Side-chain requirements of a minibinder against a D-methionine ABC transporter ATP-binding protein

The surface covered by the binder is a set of largely hydrophobic β-strands, bordered by helices and polar loops, on the ATP-binding protein of a bacterial D-methionine ABC transporter. The 87-residue minibinder pairs its fourth and fifth strands with this surface through backbone hydrogen bonds, while side chains from its other strands rest against it.

Target sequence: MAIARALASNPKVLLCDEATSALDPATTRSILELLKDINRRLGLTILLITHEMDVVKRICDCVAVISNGELIEQDTVSEVFSHPKTPLAQKFIQSTLHLDIPEDYQERLQAEPFTDCVPMLRLEFTGQSVDAPLLSETARRFNVNNNIISAQMDYAGGVKFGIMLTEMHGTQQDTQAAIAWLQEHHVKVEVLGYV

Starting binder sequence: GNYLRSVSIESEKDKDGKKWIVVTFEDSDGNTSKVFLRIPPKAEVIPLIRYSENSPSGPLKVAYPGSVKPKITRDPKDPNTVYLELQ

Here is the predicted structure of the unmutated complex.
């Protein structure tokens, strides 16, 4: 038990370097819960070195993004996850957000519009974009109907964020207006194609 | 007792041109402890801190639970400063 041996010296700081990388999910969860328990019971500060952003979301208070040995961005977990300021931080946050397109949709998805087609959208919500019921507002304002195909919503440091795959039913004019409105409200919108 | 009041992170370059990430811990009495981290240049590593306001008493000790230890050096003039070089 390497962690128990490390604690026997009564350390002030525990350095964990990629200890959870390449582990199965159940083992990773067990190690993370152990680190949380150590922190709370013993009052230790834990320096956790990882590129696995799911670990960051689960147990950390502060995060520093590093590239080429230099500090790029540093803040609380909630601030970095909700308002990443640098492209590298944005890349790391985006790597935690992934939804597969269902196979039957992949087979039907076409790049160009056709008669009676429906745009299929990938919507990415940040902390700034969740202060209003945005999908309900598009339905009311633009006469569109949103069908949610799949969604991943997450929570880090008091901020909700997530992605959705949707169909937006309406005229081409109305769906384009709704998409522009969503973008004005800080939703990243990607048109995946038409079904 | 002593409580960990704050943690700050900075980057520094020493006189030999080595790049360090410097983590500074300040307790409720204003005492500081520093951990200098040297991370390989090609790594995109995110050093993450989980800390408590109830830091343990005693000198700065850094423990590593992994089987391959980083190079650990204590500053000869400051027992509260430690250098960690990751492989």
């Amino acid at each position: 038990m390497a962690i128990a041996r490390a604690l026997a010296s009564n350390p002030k700081v525990l350095l964990c370097d990629e200890a959870t990388s390449a582990l199965d999910p159940a083992t990773t969860r067990s190690i993370l819960e152990l680190l949380k328990d150590i922190n709370r019971r013993l009052g230790l500060t834990i320096l956790l070195i990882t590129h696995e952003m799911d670990v960051v979301k689960r147990i950390c208070d502060c995060v520093a993004v590093i590239s080429n040995g230099e500090l790029i961005e540093q803040d609380t977990v909630s601030e970095v996850f909700s308002h990443p300021k640098t492209p590298l931080a944005q890349k790391f946050i985006q790597s935690t957000l992934h939804l597969d397109i269902p196979e039957d949709y992949q087979e039907r998805l076409q790049a160009e519009p056709f008669t009676d087609c429906v745009p299929m959208l990938r919507l990415e919500f940040t902390g700034q974009s969740v202060d209003a019921p945005l999908l309900s507002e598009t339905a009311r304002r633009f006469n569109v109907n949103n069908n949610i195909i799949s969604a991943q919503m997450d929570y880090a440091g008091g901020v909700k964020f997530g992605i959705m795959l949707t169909e937006m039913h309406g005229t081409q004019q109305d769906t384009q207006a709704a998409i522009a409105w969503l973008q004005e409200h800080h939703v990243k919108v990607e048109v995946l194609g038409y079904v | 007792g002593n409580y960990l009041r704050s943690v700050s992170i900075e980057s520094e370059k020493d006189k030999d041109g080595k790049k360090w990430i410097v983590v500074t811990f300040e307790d409720s009495d204003g005492n500081t402890s520093k951990v200098f981290l040297r991370i390989p240049p090609k790594a995109e590593v995110i050093p993450l801190i989980r800390y408590s306001e109830n830091s343990p008493s005693g000198p700065l000790k850094v423990a590593y639970p992994g089987s391959v230890k980083p190079k650990i050096t204590r500053d000869p003039k400051d027992p509260n400063t430690v250098y960690l070089e990751l492989q």

All structures and binding outcomes described here come from computation, and none has been measured. Each variant carries one mutation in the parent, meaning the best design up to that point.

1. I46L leaves predicted binding about the same, and the starting design remains the parent. In the binder's fourth strand, Ile46 lies against target Met53, Val63, Ala64 and Phe92. Leucine exchanges the Ala64 contact for one with target Val65 and keeps the backbone hydrogen bond to Thr50, suggesting that this hydrophobic site accepts either isomer.

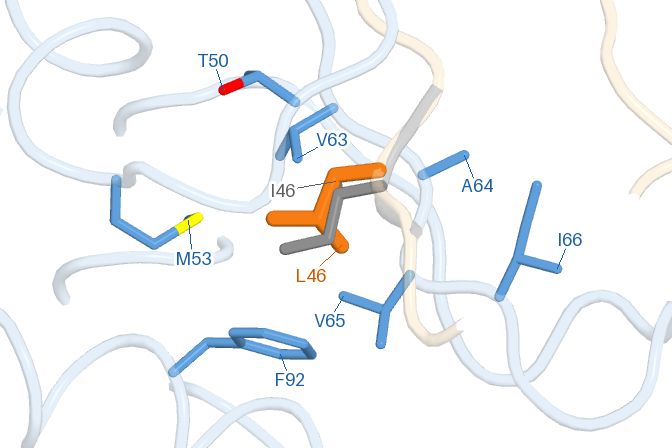
I46L is shown with the old side chain in gray, the new one in orange, and target residues including Met53, Val63 and Phe92 in blue. Throughout, dashed lines are the polar contacts of just the one model drawn; the text counts only contacts that most of the models share.

2. K19R is computed to be neutral and is not retained. Lys19, in the binder's second strand, rests on target Gly69 and Glu70 and forms a salt bridge with the latter. Arginine preserves the charge pair but gives up the packing, and a few contacts elsewhere lapse without evident cost.

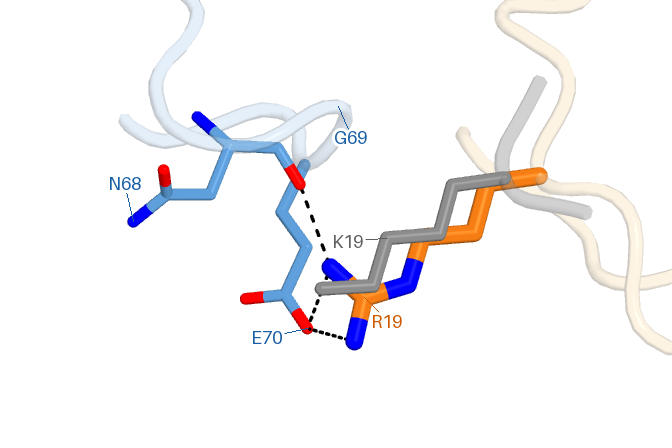
K19R is shown beside target Asn68, Gly69 and Glu70.

3. With P56S, the modelled interaction is essentially unchanged, so proline stays. Binder Pro56 sits in a loop against target Lys12, which serine scarcely reaches. The salt bridge between binder Glu44 and target Lys91 also disappears, so neither contact seems to contribute much.

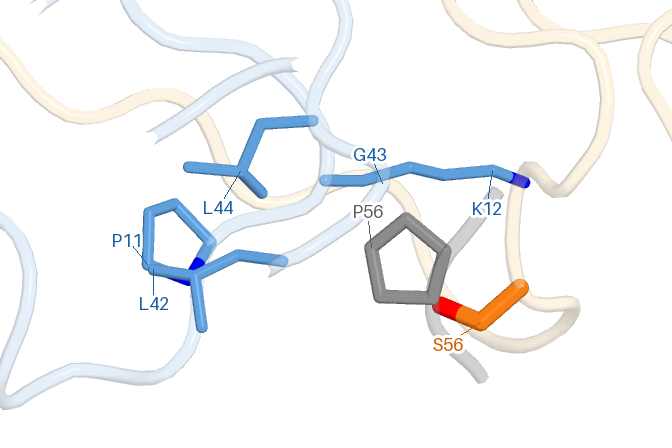
P56S is shown with target Pro11, Lys12 and Leu42 to Leu44.

4. The Y51D variant is predicted to bind more weakly and is set aside. Tyr51, in the loop after the binder's fourth strand, contacts target Thr45, Asp61 and Cys62, and its backbone hydrogen-bonds to Asp61. The variant cannot be placed reliably on the target, but repulsion between the new carboxylate and target Asp61 is a plausible cause.

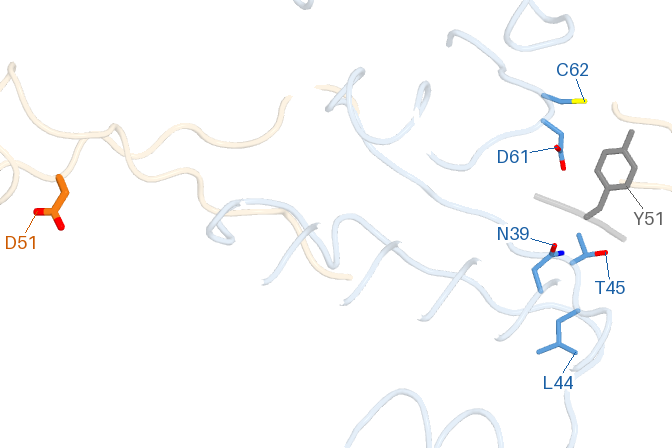
Y51D is laid onto the parent's pose, near target Thr45, Asp61 and Cys62.

5. R50G makes little difference to predicted binding and is not carried forward. Arg50, in the binder's fourth strand, hydrogen-bonds to target Asn39 and the backbone of Ile59, and pairs its own backbone with target Ile46. Glycine pairs with target Leu48 instead, while binder Ser55 gains hydrogen bonds to target Gly43 and Thr45. These gains, with the removal of a positive charge near target Arg40, may offset the lost side chain.

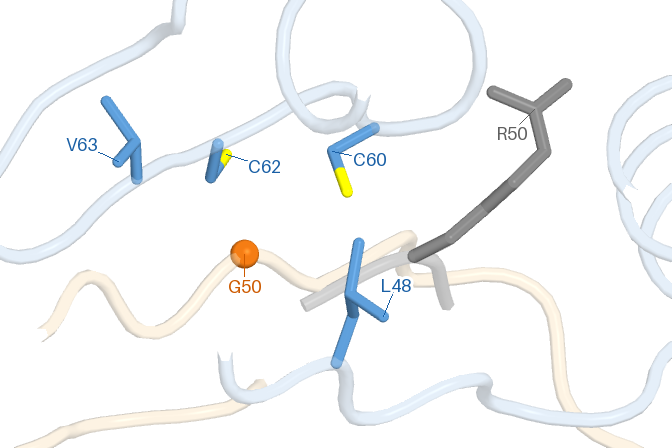
R50G is shown with the old binder laid onto the new pose, near target Leu48, Cys60, Cys62 and Val63.

6. I21E is computed to be strongly unfavorable, and the parent keeps isoleucine. From the binder's second strand, Ile21 lies against target Ile66, Glu70 and Leu71. No dependable structure emerges for the variant. Glutamate would presumably bury a charge against two aliphatic side chains while also approaching another acid.

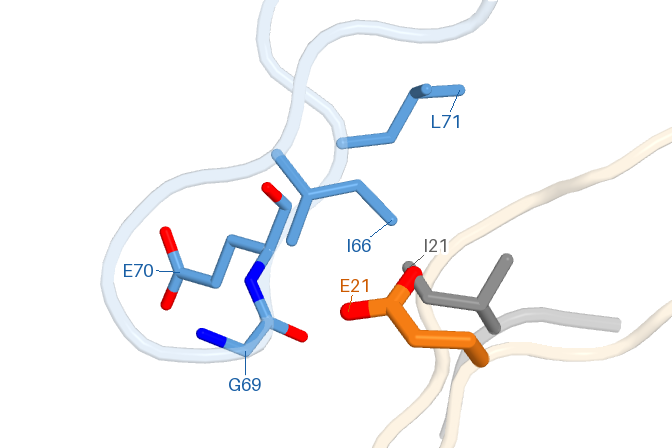
I21E is superimposed on the parent's pose, beside target Ile66, Glu70 and Leu71.

7. Predicted binding is weaker with L48K, which is discarded. Binder Leu48, in the fourth strand, pairs its backbone with the target's own Leu48 and places its side chain among that residue and target Thr50, Val56, Cys60 and Val63. The variant's placement is uncertain, but such a nonpolar site would probably compensate poorly for stripping water from a lysine.

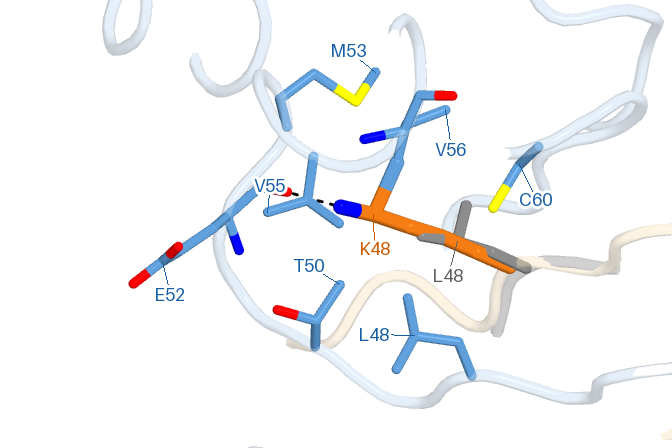
L48K is shown among target Leu48, Thr50, Val56 and Cys60.

8. The modelled interaction gets weaker with R50F, so arginine remains. Phenylalanine cannot reproduce the side-chain hydrogen bonds from binder Arg50 to target Asn39 and Ile59, and its own contacts cannot be assigned with confidence. Since glycine is tolerated here, the likelier difficulty is fitting a rigid aromatic ring into a partly polar site.

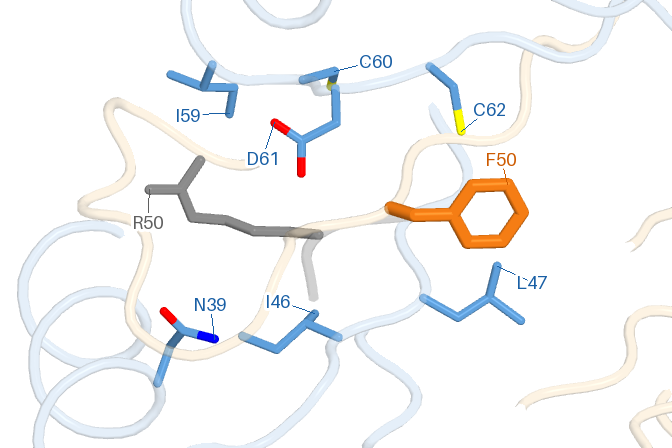
R50F is shown near target Asn39, Ile46, Ile59 and Asp61.

9. The P47L variant is predicted to bind much more tightly and becomes the parent. Pro47, within the binder's fourth strand, contacts target Ile49, Ala64 and Ile66. Leucine keeps the backbone hydrogen bond to Ala64, though not the packing in this model. New contacts arise nearby, joining binder Pro40, Glu44 and Val45 to target Thr20, Leu88 and Ala19, respectively. Proline lacks an amide hydrogen and fits β-strands poorly, so its removal may let the whole segment settle better against the target.

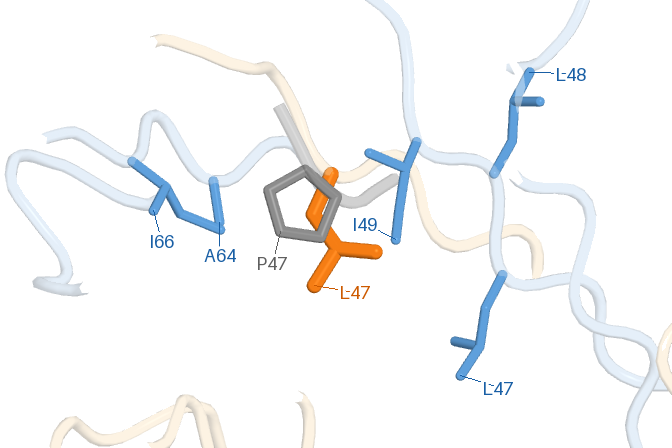
P47L is shown with target Ile49, Ala64 and Ile66.

10. V68R has no appreciable effect on predicted binding relative to the new parent and is not adopted. Val68, in a binder loop, only grazes target Ser21, whereas arginine forms a salt bridge with target Glu18. The contacts of binder Pro40 with target Thr20 and binder Val45 with target Ala19 are lost, which may cancel any benefit.

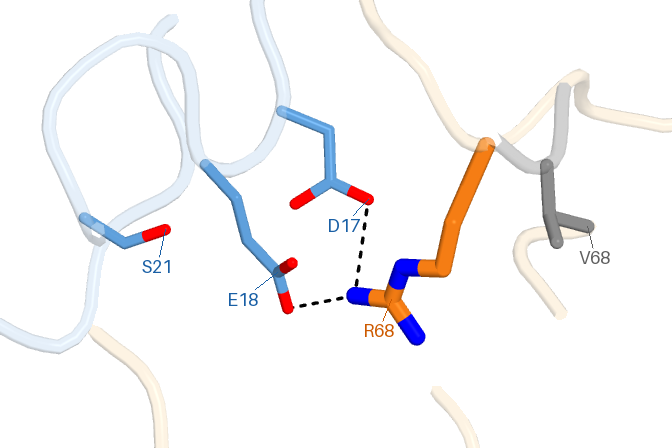
V68R is shown beside target Asp17, Glu18 and Ser21.

11. L48G is computed to be favorable and joins P47L in the parent. Before the mutation, binder Leu48 contacts target Leu48, Val55, Val56 and Val63; glycine retains only the backbone pairing with target Leu48. Binder Ile46 and Ile49 gain contacts with target His51 and Cys62, respectively, and binder Gly58 gains a hydrogen bond to target Lys12, although other contacts are lost. Removing hydrophobic packing is usually costly, and the contacts do not fully explain this result. The strand may seat more comfortably without a bulky side chain here.

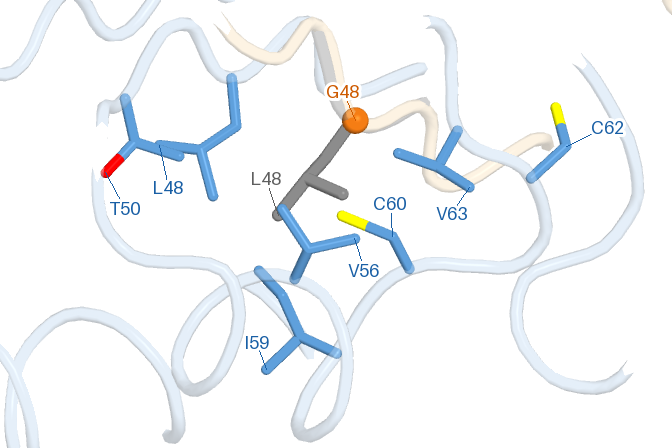
L48G is shown among target Leu48, Val56, Cys60 and Val63.

12. With A43G, predicted binding stays level with the parent, which keeps alanine. Binder Ala43, in the loop before the fourth strand, makes only marginal contact with target Ile66, Ser67 and Asn68. Glycine hydrogen-bonds to Asn68 through its backbone, but binder Lys19 loses its bond to the same residue, suggesting an even exchange.

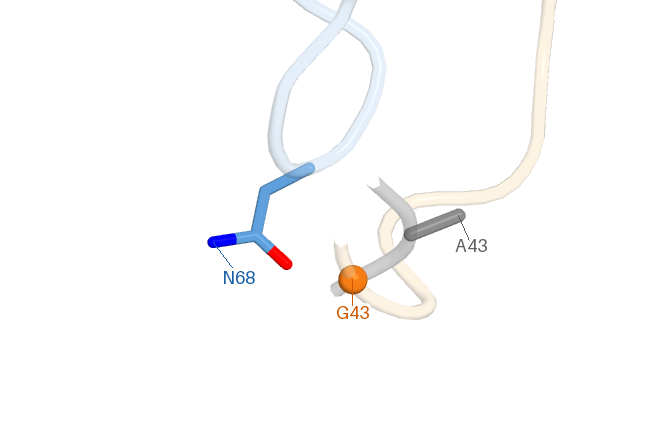
A43G is shown next to target Asn68.

13. E44S is computed to be neither favorable nor unfavorable and is left out. Glu44 begins the binder's fourth strand, touching target Leu88 and hydrogen-bonding through its backbone to target His51. Serine keeps that bond and replaces the packing with a hydrogen bond to target Ser67, so the negative charge appears dispensable.

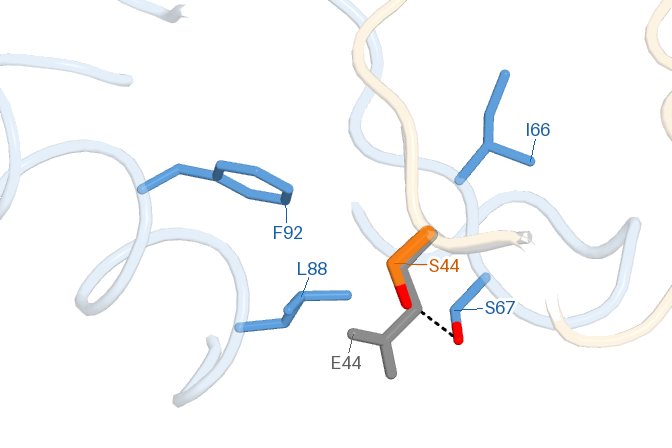
E44S is shown with target Ile66, Ser67, Leu88 and Phe92.

14. The Y51A variant is predicted to bind about as well as the parent and does not replace it. In this background, binder Tyr51 engages target Asn39 and Asp61 through its backbone, and alanine does the same. Although the parents differ, this suggests that the penalty for Y51D arises more from adding aspartate than from losing the ring.

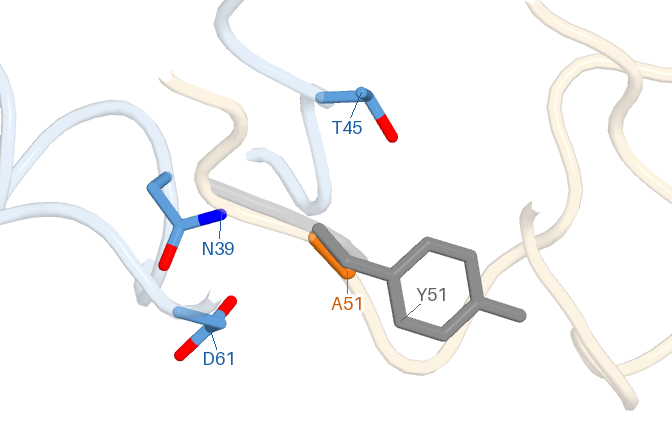
Y51A is shown near target Asn39, Thr45 and Asp61.

15. V45K leaves the modelled interaction much as it is, and valine is kept. In the binder's fourth strand, either residue contacts target Ile49 and pairs with the backbone of target Ile66, the lysine's methylene groups probably standing in for valine. Lysine adds a salt bridge to target Glu18, perhaps offset by losses such as the bond between binder Glu44 and target His51.

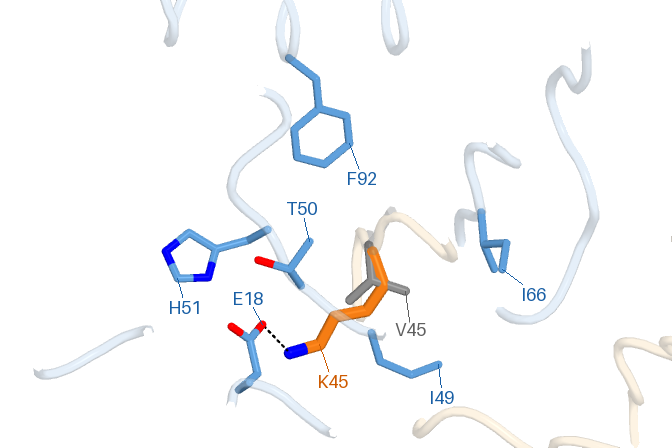
V45K is shown with target Glu18, Ile49, His51 and Ile66.

16. Predicted binding is again similar with K19Q, and the parent is unchanged. Glutamine maintains the packing of binder Lys19 against target Gly69 and Glu70, but loses both the salt bridge to Glu70 and the hydrogen bond to the target's Asn68 backbone. Together with K19R, this suggests that the position accepts various long polar side chains.

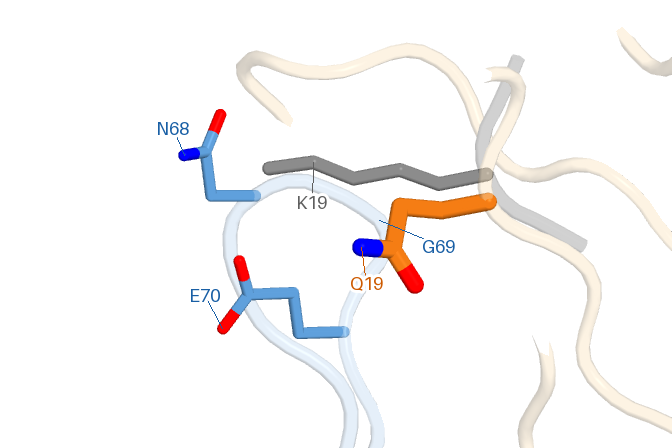
K19Q is shown beside target Asn68, Gly69 and Glu70.

The best design in the series is P47L+L48G. It is predicted to bind much more tightly than the starting design, and its interface is modelled with confidence.

Final binder sequence: GNYLRSVSIESEKDKDGKKWIVVTFEDSDGNTSKVFLRIPPKAEVILGIRYSENSPSGPLKVAYPGSVKPKITRDPKDPNTVYLELQ

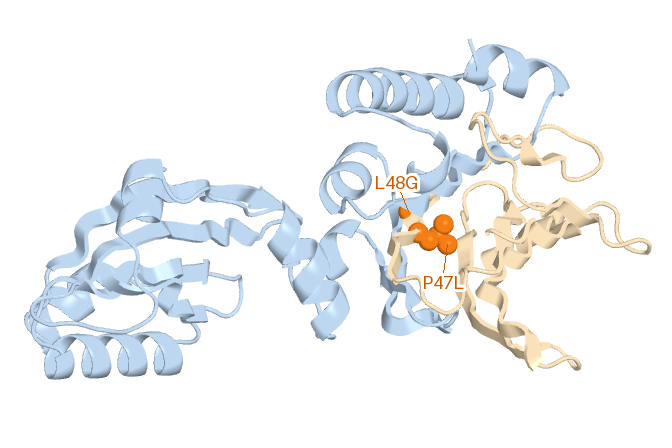
The whole final complex is shown with the target in pale blue, the binder in pale orange and the mutations P47L+L48G as orange spheres.

The predictions favor a binder whose fourth strand, residues 44 to 50, pairs closely with the target backbone. Leucine is much preferred to proline at binder position 47. Glycine is preferred to leucine at position 48, a comparison made only with Leu47 present. Position 46 suits either isoleucine or leucine against target Met53 and Phe92, and position 21 appears to need a hydrophobic side chain against target Ile66 and Leu71. Binder Ile49, Lys61 and Ala63 supply further backbone pairing in the model, although no variant tests them.

The predictions disfavor glutamate at binder position 21 most strongly, along with lysine at 48, phenylalanine at 50 and aspartate at 51, whereas small residues are tolerated at 50 and 51. Binder positions 19, 43, 44, 45, 56 and 68 accept the mutations tried, and added salt bridges to target Glu18 bring no computed gain. The models thus favor an unobstructed pairing strand, with charge kept out of the hydrophobic sites around it.